Q: Which surface of the target does this antibody Fv cover? The target is a RelE/ParE family toxin from a Verrucomicrobiota type II toxin-antitoxin system.

Target sequence: MAWALQIWSPVFCRHFDRLPPGIQADITHKVDELGKRLNNWPHDRLQGRPEFKLRVGDYRVLYDFDLAAGKLYLLYVGNRREIYKRT

Starting Fv, numbered sequentially along each chain: VH: QVQLVQSGAEVKKPGASVKVSCKGSGYNFSDYAMHWVRQAPGQRLEWIGEIILFLGDTKYNQKFKGRVTLTVDISASTAYMELSSLRSEDTAVYYCAREAKFGDYNGAIDIWGQGTLVTVSS VL: DVVMTQSPLSLPVTPGEPASISCRSSQSLLRKGSKNFLNWYLQKPGQSPQLLIYGASNRFSGVPDRFSGSGSGTDFTLKISRVEAEDVGVYYCMQSLYLPLTFGQGTKVEIK

Folding the sequences together gives this model.
């Protein structure tokens, strides 16, 4: 059983690095869970877009993935207010 | 064929506002972040802020917080930078530049607009 | 703010000779997975910046192989193996890991 390879975009890195350490830990844990169960995860797609969202408390991780390649693309993280003010 | 085309040069008086447009073509505009960077004559490049285009989420250089607003019109494939309370020190060439959000290792800030000269003089 | 420091600030060269530009970051730009969030740009006279190198060492599409980047963490180098007349302009390093994004002072490369 192989975990998905996580690919962190520069945008994701910059936004992640500004978060409090406790929130960073929570996000890391949840993203690791997502990567372990990528093919069986109840993926929640953004309305009108190809990307997916992962809930971590008050935060959302936007992601995409490639099951055949076993890759998980981390695109953005932010407070839910930033995600939902346009959706 | 990918390009960013900015609005033309502006001359403003101190205290006024300026709004610079940046139209993208040849690619899926909303899949990118847009950065704004300025350069006073003979000076280094200075980052103003970013907008995650499909979200509208913004982050600003604290130097400009309160005076700068970044917006986007996705349907027009155009990003905007508005700078208020202009001063002579704001005289510079203003650039837009794109950055891919995807986990592509080529997500560098790769394509820049041609620049928009904003001159602030009394 | 992450401070980016370039050396030298002025670099007169004879065509055909090598050039080397140093960039230091006040904080490490190395992220897990051996990725360095350091880019190099050339701004030719009267033009907007153009990307040369991303991730410290990767040439952007269309950039001649006489340009190479190296370094990791806090110390980075751009090399031009044989300077050509079209290479004149100001070279900037930029870090893309921390907000605000920050640039070096620039290195003006000119023909002497």
């Amino acid at each position: 059983m192989a975990w998905a390879l996580q690919i962190w975009s520069p945008v994701f890195c910059r936004h992640f690095d500004r978060l409090p350490p406790g929130i960073q830990a929570d996000i890391t844990h949840k993203v690791d869970e997502l990567g372990k169960r990528l093919n069986n995860w109840p993926h929640d797609r953004l309305q009108g877009r190809p990307e997916f969202k992962l809930r971590v408390g008050d935060y959302r991780v936007l992601y995409d993935f490639d099951l055949a390649a076993g890759k998980l693309y981390l695109l953005y993280v932010g407070n839910r207010r930033e995600i939902y003010k346009r959706t | 064929q990918v390009q960013l085309v900015q609005s033309g040069a502006e001359v403003k008086k101190p205290g006024a506002s300026v709004k610079v447009s940046c139209k993208g073509s040849g690619y899926n505009f909303s899949d990118y972040a847009m950065h704004w960077v300025r350069q006073a004559p003979g000076q280094r490049l200075e980052w103003i802020g970013e907008i995650i285009l499909f979200l509208g989420d913004t982050k600003y250089n604290q130097k400009f917080k309160g005076r700068v607003t970044l917006t986007v019109d996705i349907s027009a494939s155009t990003a905007y930078m508005e700078l208020s309370s202009l001063r002579s020190e704001d005289t510079a060439v203003y650039y837009c530049a794109r950055e891919a959000k995807f986990g592509d290792y080529n997500g560098a800030i790769d394509i820049w607009g041609q620049g928009t000269l904003v001159t602030v003089s009394s | 703010d992450v401070v980016m420091t370039q050396s030298p600030l002025s670099l007169p060269v004879t065509p055909g000779e090598p050039a080397s530009i140093s960039c230091r970051s006040s904080q490490s730009l190395l992220r897990k997975g051996s990725k360095n969030f350091l880019n190099w740009y050339l701004q030719k006279p009267g033009q907007s910046p153009q990307l040369l190198i991303y991730g410290a060492s990767n040439r952007f599409s269309g950039v001649p192989d006489r340009f190479s980047g190296s370094g990791s963490g806090t110390d980075f180098t751009l090399k031009i193996s044989r300077v050509e007349a079209e290479d004149v302009g100001v070279y900037y390093c930029m870090q893309s890991l921390y907000l605000p994004l920050t640039f070096g002072q620039g290195t003006k490369v000119e023909i002497k």

A: It covers the target's mostly helical stretch from W8 to R18, a strand surface including L62, Y73 and Y76, loop residues R49 and E51, and helical E82 and I83. All structures and binding effects here are computed estimates that await experimental confirmation.

Q: Do heavy-chain G56→Y and light-chain S96→D reduce affinity for the target?

A: Yes, predicted affinity decreases. Heavy-chain Y56 rests against target R86, and light-chain D96 keeps the backbone hydrogen bond to target R14. However, heavy-chain D57 loses its packing against target Y76 and E82, which may outweigh the gain. The starting design stays the parent, the best so far and the basis for the next variant.

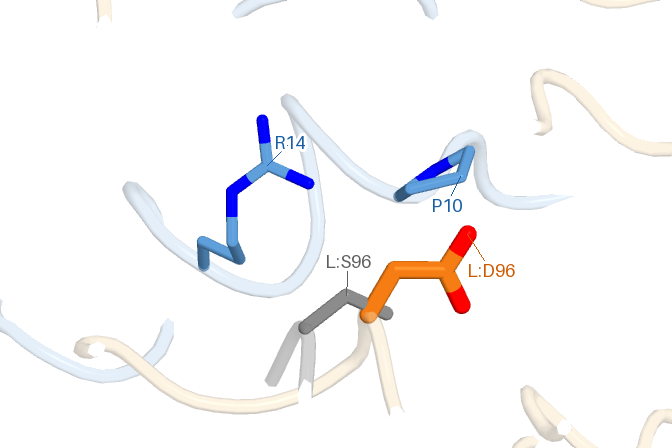
Light-chain S96→D near target P10 and R14, with the old side chain gray, the new one orange and target residues blue. Here and below, any dashes link polar atoms that lie close in one sampled model; the discussion ignores those that don't recur across predictions.

Q: Good or bad for binding: heavy-chain D31→I, F54→H and D57→R?

A: Very bad, by prediction, and the variant cannot be placed reliably. In the parent, these positions supply a salt bridge to target R49, packing against R49 and L62, and a hydrogen bond to Y76, respectively. Disturbing any of them could contribute.

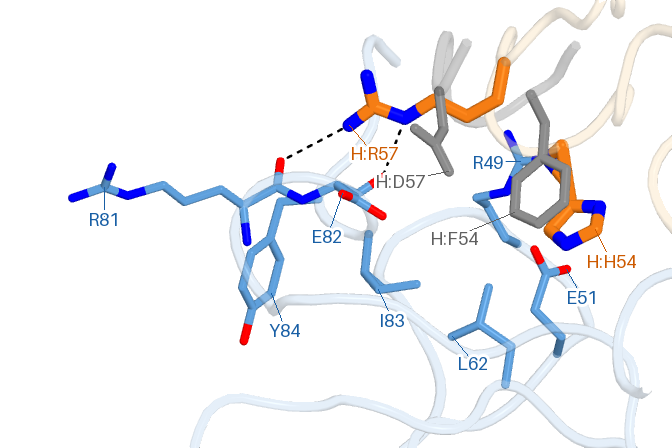
Heavy-chain D57→R and F54→H near target R49, L62 and E82.

Q: Say whether heavy-chain L55→Y and E99→D with light-chain Y98→I raise binding.

A: They don't; predicted binding falls sharply. Heavy-chain Y55 gains a hydrogen bond to target E51 but trades target I83 for L46, while neighboring heavy-chain F54 loses target L62. Heavy-chain D99 still pairs with target R14, and light-chain position 98 loses only faint contacts. The bulkier tyrosine may fit poorly, but the contacts don't explain so large a drop.

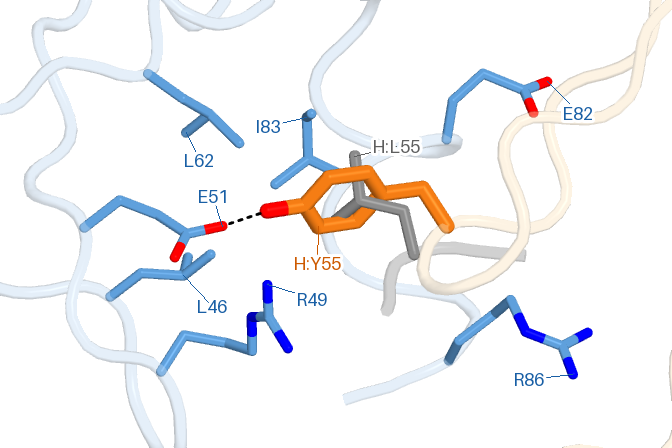
Heavy-chain L55→Y near target L46, E51, L62 and I83.

Q: Do heavy-chain D31→Y and F102→Y with light-chain S96→D reduce affinity?

A: Yes, modelled affinity drops greatly. Heavy-chain Y31 lies against target P50 and gives up the salt bridge to R49, a plausible cost. The ring at heavy-chain 102 shifts from target Y73 to D64 and L75, while light-chain D96 retains the backbone bond to target R14.

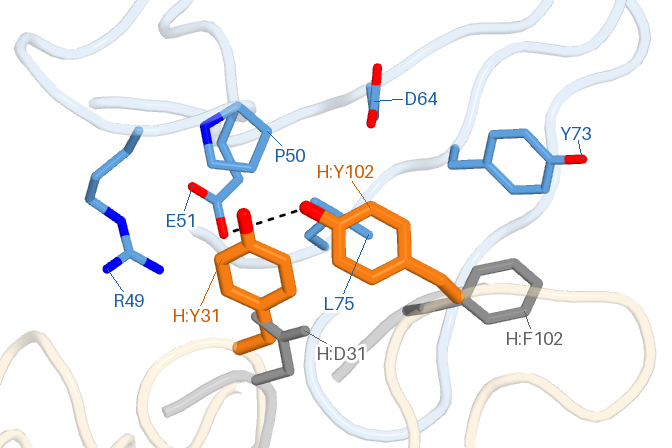
Heavy-chain F102→Y and D31→Y near target R49, P50, D64, Y73 and L75.

Q: Good or bad: heavy-chain F54→R with light-chain Y98→L?

A: Very bad for predicted binding, with no dependable pose. Heavy-chain F54 lies against target R49 and L62 in the parent, so arginine would probably bring two positive charges together. Light-chain Y98 only grazes target R14 and D17, though its share cannot be separated.

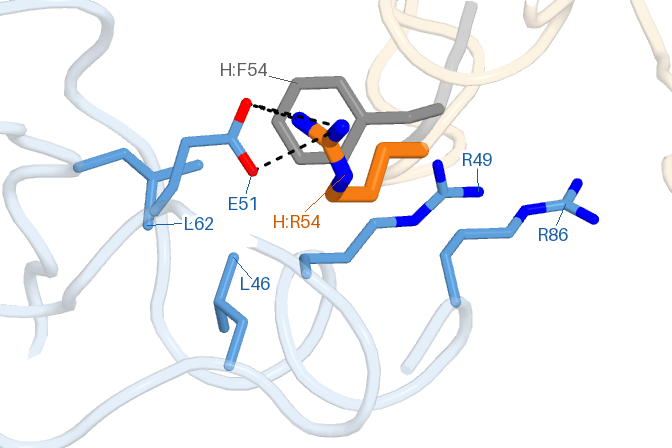
Heavy-chain F54→R near target R49, E51 and L62.

Q: Say whether heavy-chain A33→V, F102→L and G107→D raise binding.

A: They don't; computed binding is about flat. Heavy-chain V33, D107 and D104 gain packing against target V11, P10 and I7, respectively, and heavy-chain position 102 moves from target Y73 to L75. The added contact brings no clear benefit, so the parent stays.

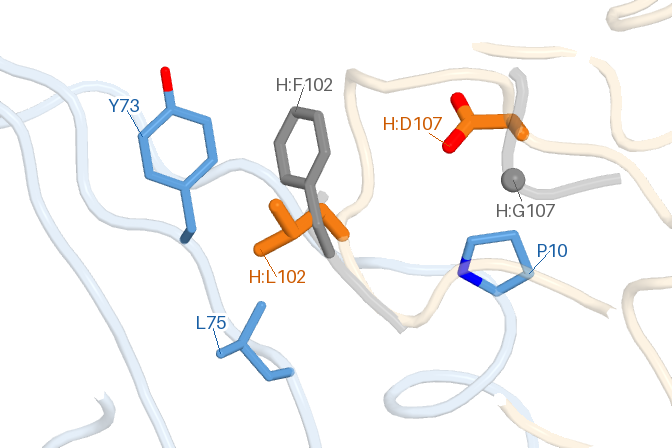
Heavy-chain F102→L and G107→D near target P10, Y73 and L75.

Q: Do heavy-chain S30→M and E99→Y with light-chain L101→E reduce affinity?

A: Yes, predicted affinity falls steeply, and the pose is uncertain. The heavy-chain mutations remove a serine that hydrogen-bonds to target R49 and an acid that pairs with target R14. Light-chain E101 offers another acid near that arginine but apparently cannot compensate.

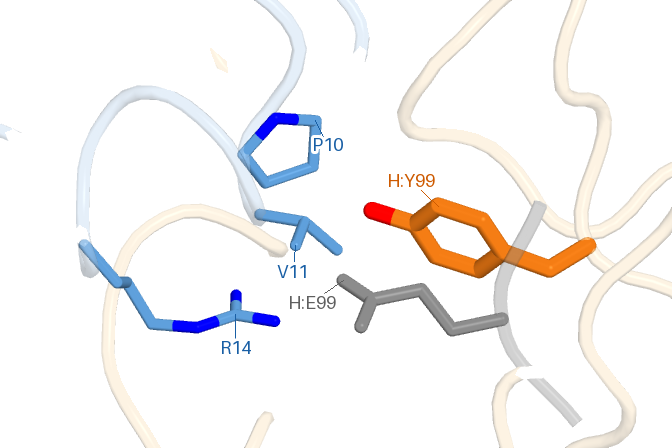
Heavy-chain E99→Y near target P10, V11 and R14.

Q: Good or bad: heavy-chain H35→E with light-chain K32→Y and S96→N?

A: Very bad, as modelled. In the parent, heavy-chain H35 brushes target R14, light-chain K32 leans on target W8, and light-chain S96 has a backbone bond to target R14. Without a trustworthy pose for the variant, the cause is unclear.

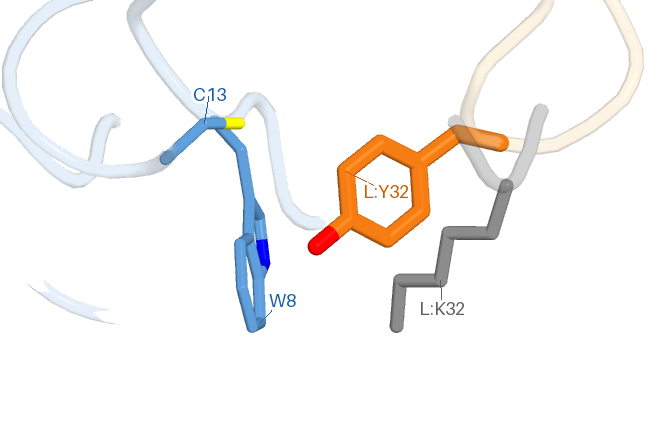
Light-chain K32→Y near target W8 and C13.

Q: Say whether heavy-chain G56→R and K101→I with light-chain S96→N raise binding.

A: They do, by prediction, and this variant becomes the parent. Heavy-chain I101 gives up a salt bridge to target E51 but removes a positive charge beside R49, and lightly touches V11, L75 and Y76. Heavy-chain F102 now covers target R49 and E51. Light-chain N96 keeps the backbone bond and adds packing against target P10, while heavy-chain R56 only skims target R86. Together, these changes may outweigh packing lost by heavy-chain F54 and D57, but no single mutation can take the credit.

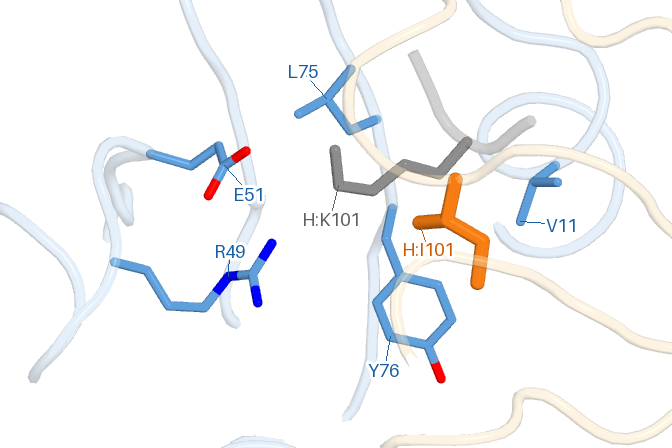
Heavy-chain K101→I near target V11, R49, E51, L75 and Y76.

Q: Do heavy-chain H35→Y and F54→T with light-chain R31→V reduce affinity?

A: Yes, expected affinity is far lower, with no reliable pose. Both heavy-chain positions make only light contact in this parent. Light-chain R31, however, lies along target W8 and C13 and forms a salt bridge with D17, a double role that short, uncharged valine is unlikely to fill.

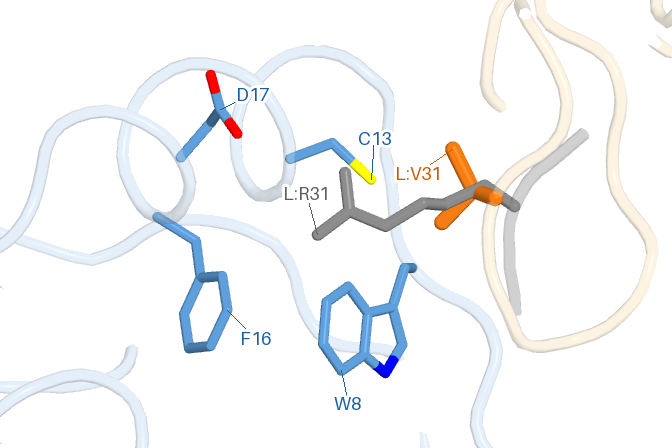
Light-chain R31→V near target W8, C13 and D17.

Q: Good or bad: heavy-chain D57→R, I101→A and Y105→F?

A: Very bad in the prediction, which leaves the placement unresolved. The mutations remove the carboxylate that hydrogen-bonds to target Y76, shrink a side chain near V11, and delete the hydroxyl that likely makes the hydrogen bond to D64. Losing those polar groups may explain the drop.

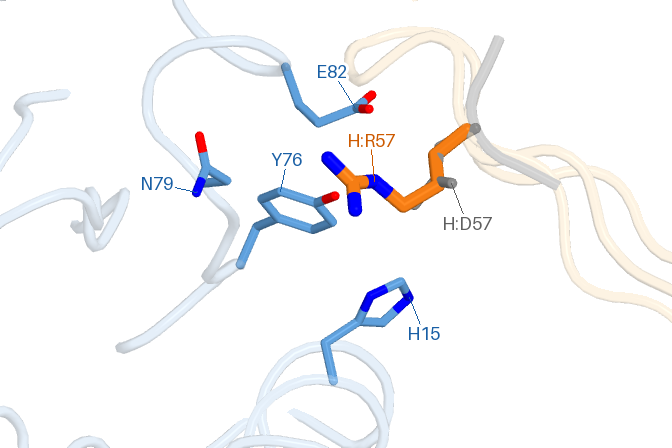
Heavy-chain D57→R laid onto the parent's pose, near target H15, Y76 and E82.

Q: Say whether heavy-chain F102→P with light-chain Y98→E raises binding.

A: It doesn't; it lowers predicted binding. Heavy-chain F102 spreads over target R49, E51, L62 and L75, whereas proline scarcely reaches L75 and may reshape the binder's loop. Heavy-chain Y105 also loses target Y73. Light-chain position 98 remains marginal.

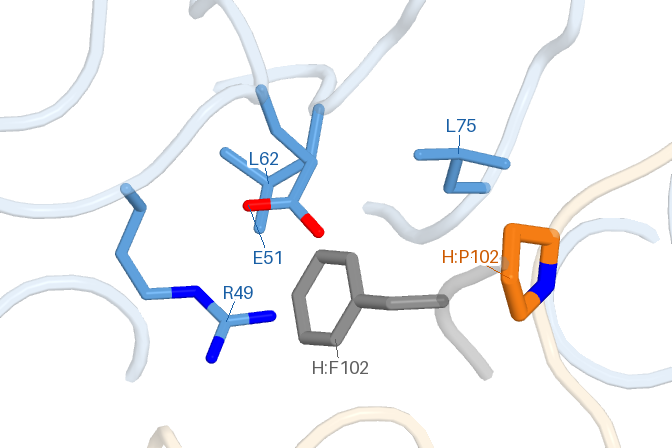
Heavy-chain F102→P near target R49, E51, L62 and L75.

Q: Do heavy-chain G103→K and light-chain K32→N reduce affinity?

A: No, predicted affinity increases, and both carry forward into the new parent. Heavy-chain position 103 has no stable target contact before or after, and light-chain N32 meets target W8 as lysine does. Heavy-chain D57 regains packing against target Y76, while heavy-chain F102 loses target L62. These small shifts don't clearly explain the gain.

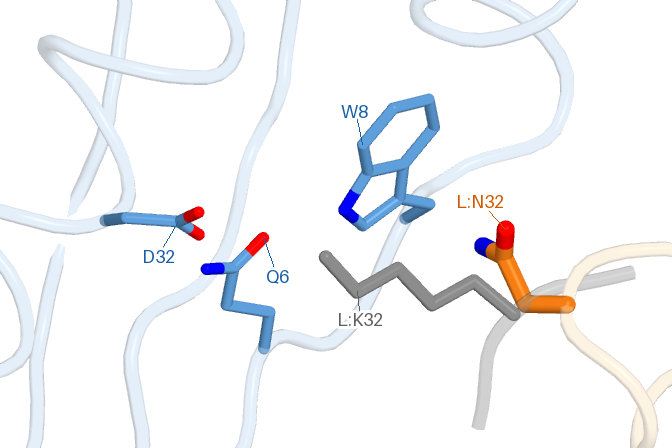
Light-chain K32→N near target Q6, W8 and D32.

Q: Good or bad: heavy-chain F102→D with light-chain N32→Y and L99→E?

A: Bad, as computed. Light-chain E99 turns packing against target R18 into a salt bridge, and light-chain Y32 still meets target W8. But heavy-chain D102 loses the ring's broad contact with target R49, E51 and L75, which probably costs more than the new charge pair returns.

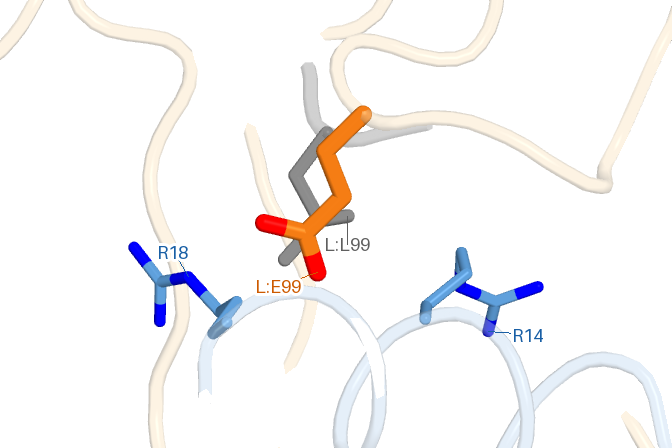
Light-chain L99→E near target R14 and R18.

Q: Say whether heavy-chain E50→L and E99→G raise binding.

A: They don't; modelled binding is far weaker, and no pose is convincing. Both glutamates form salt bridges with target R14 in the parent, and heavy-chain E50 also hydrogen-bonds to target H15. Covering that arginine without either acid is likely costly.

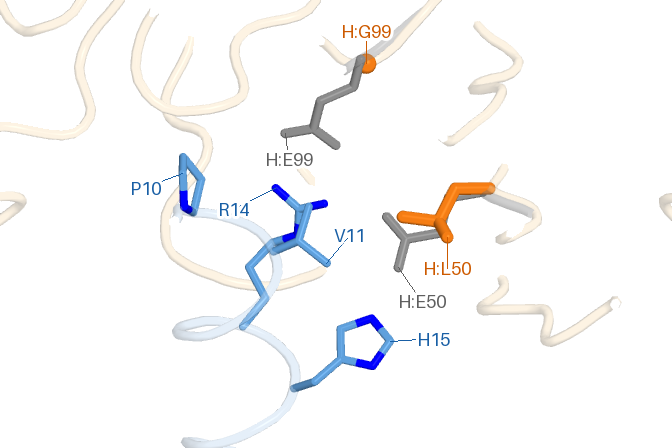
Heavy-chain E50→L and E99→G laid onto the parent's pose, near target V11, R14 and H15.

Q: Do heavy-chain I101→F, K103→G and N106→S reduce affinity?

A: Yes, computed affinity decreases. Heavy-chain F101 sits more firmly against target V11, but neighboring heavy-chain F102 loses target R49 and E51, perhaps displaced by the added ring. Heavy-chain position 103 still has no stable contact, and heavy-chain 106 still only grazes the target around P10.

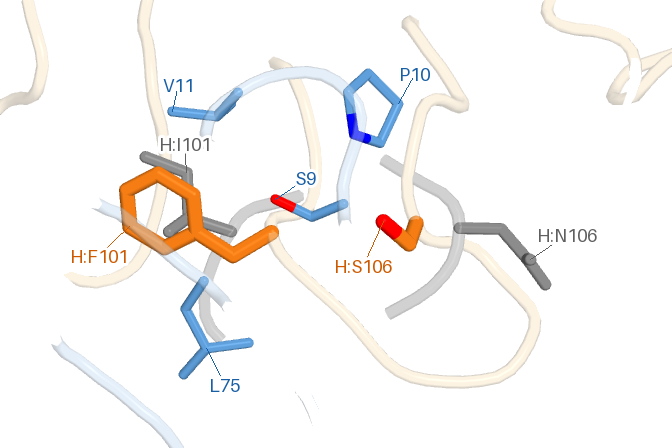
Heavy-chain I101→F and N106→S near target S9, P10, V11 and L75.

Q: Good or bad: heavy-chain E50→M with light-chain F37→S?

A: Bad for predicted binding. Methionine loses the salt bridge to target R14 and the hydrogen bond to H15, while serine is too small to replace the ring against target P10 and C13. Either loss could matter, despite a new hydrogen bond from heavy-chain D57 to target H15.

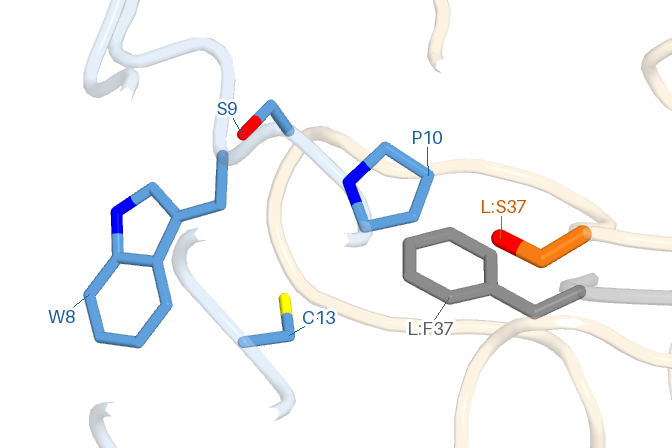
Light-chain F37→S near target P10 and C13.

Q: Say whether heavy-chain K59→S and G107→H raise binding.

A: They don't; expected binding falls greatly, with no settled pose. In the parent, heavy-chain K59 lies against target H15 and pairs with target E82, and serine has neither its reach nor its charge. Histidine may also crowd target P10, which the glycine just brushes.

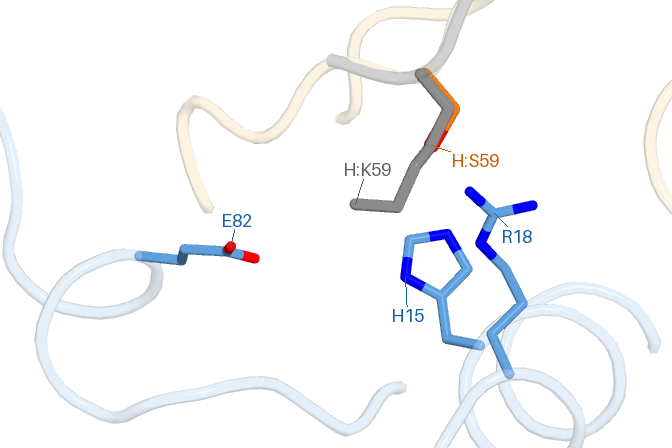
Heavy-chain K59→S laid onto the parent's pose, near target H15, R18 and E82.

Q: Which design is best overall?

A: The current parent, carrying heavy-chain G56→R, K101→I and G103→K with light-chain K32→N and S96→N. It is predicted to bind far better than the start, and its interface is modelled with confidence.

Final sequence: VH: QVQLVQSGAEVKKPGASVKVSCKGSGYNFSDYAMHWVRQAPGQRLEWIGEIILFLRDTKYNQKFKGRVTLTVDISASTAYMELSSLRSEDTAVYYCAREAIFKDYNGAIDIWGQGTLVTVSS VL: DVVMTQSPLSLPVTPGEPASISCRSSQSLLRNGSKNFLNWYLQKPGQSPQLLIYGASNRFSGVPDRFSGSGSGTDFTLKISRVEAEDVGVYYCMQNLYLPLTFGQGTKVEIK

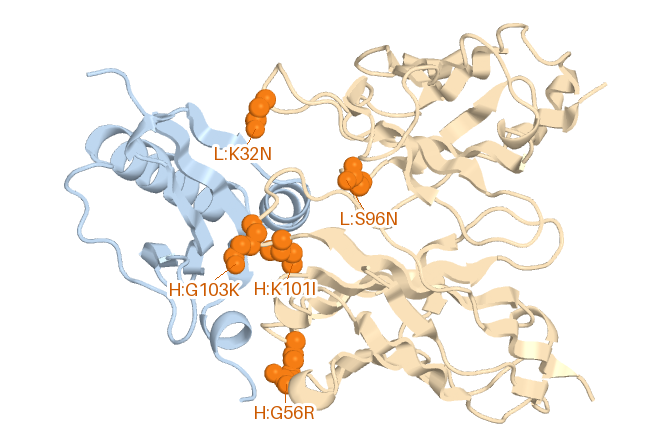
The final complex, with the target pale blue, the binder pale orange and side chains that differ from the start as orange spheres.

Q: What does this target want from a binder?

A: Since the mutations come in groups, each position's role is an inference. Along the target's helix, the predictions favor glutamates at heavy-chain 50 and 99 around target R14, and lysine at heavy-chain 59 between target H15 and E82. They also favor light-chain R31 reaching target D17, an aromatic ring at light-chain 37 over target P10 and C13, and asparagines at light-chain 32 and 96.

Across the strands and nearby loop, they favor heavy-chain D31 pairing with target R49 and heavy-chain D57 bonding to target Y76. Hydrophobic or aromatic heavy-chain F54, L55, F102 and Y105 supply the packing, with a medium-sized nonpolar residue alongside at heavy-chain 101.

The predictions argue against removing the acids around target R14, placing positive charge beside target R49, or replacing heavy-chain F102 with proline or aspartate, although leucine there appears tolerated in one combination. A new contact is worth having only if it outweighs those it disturbs.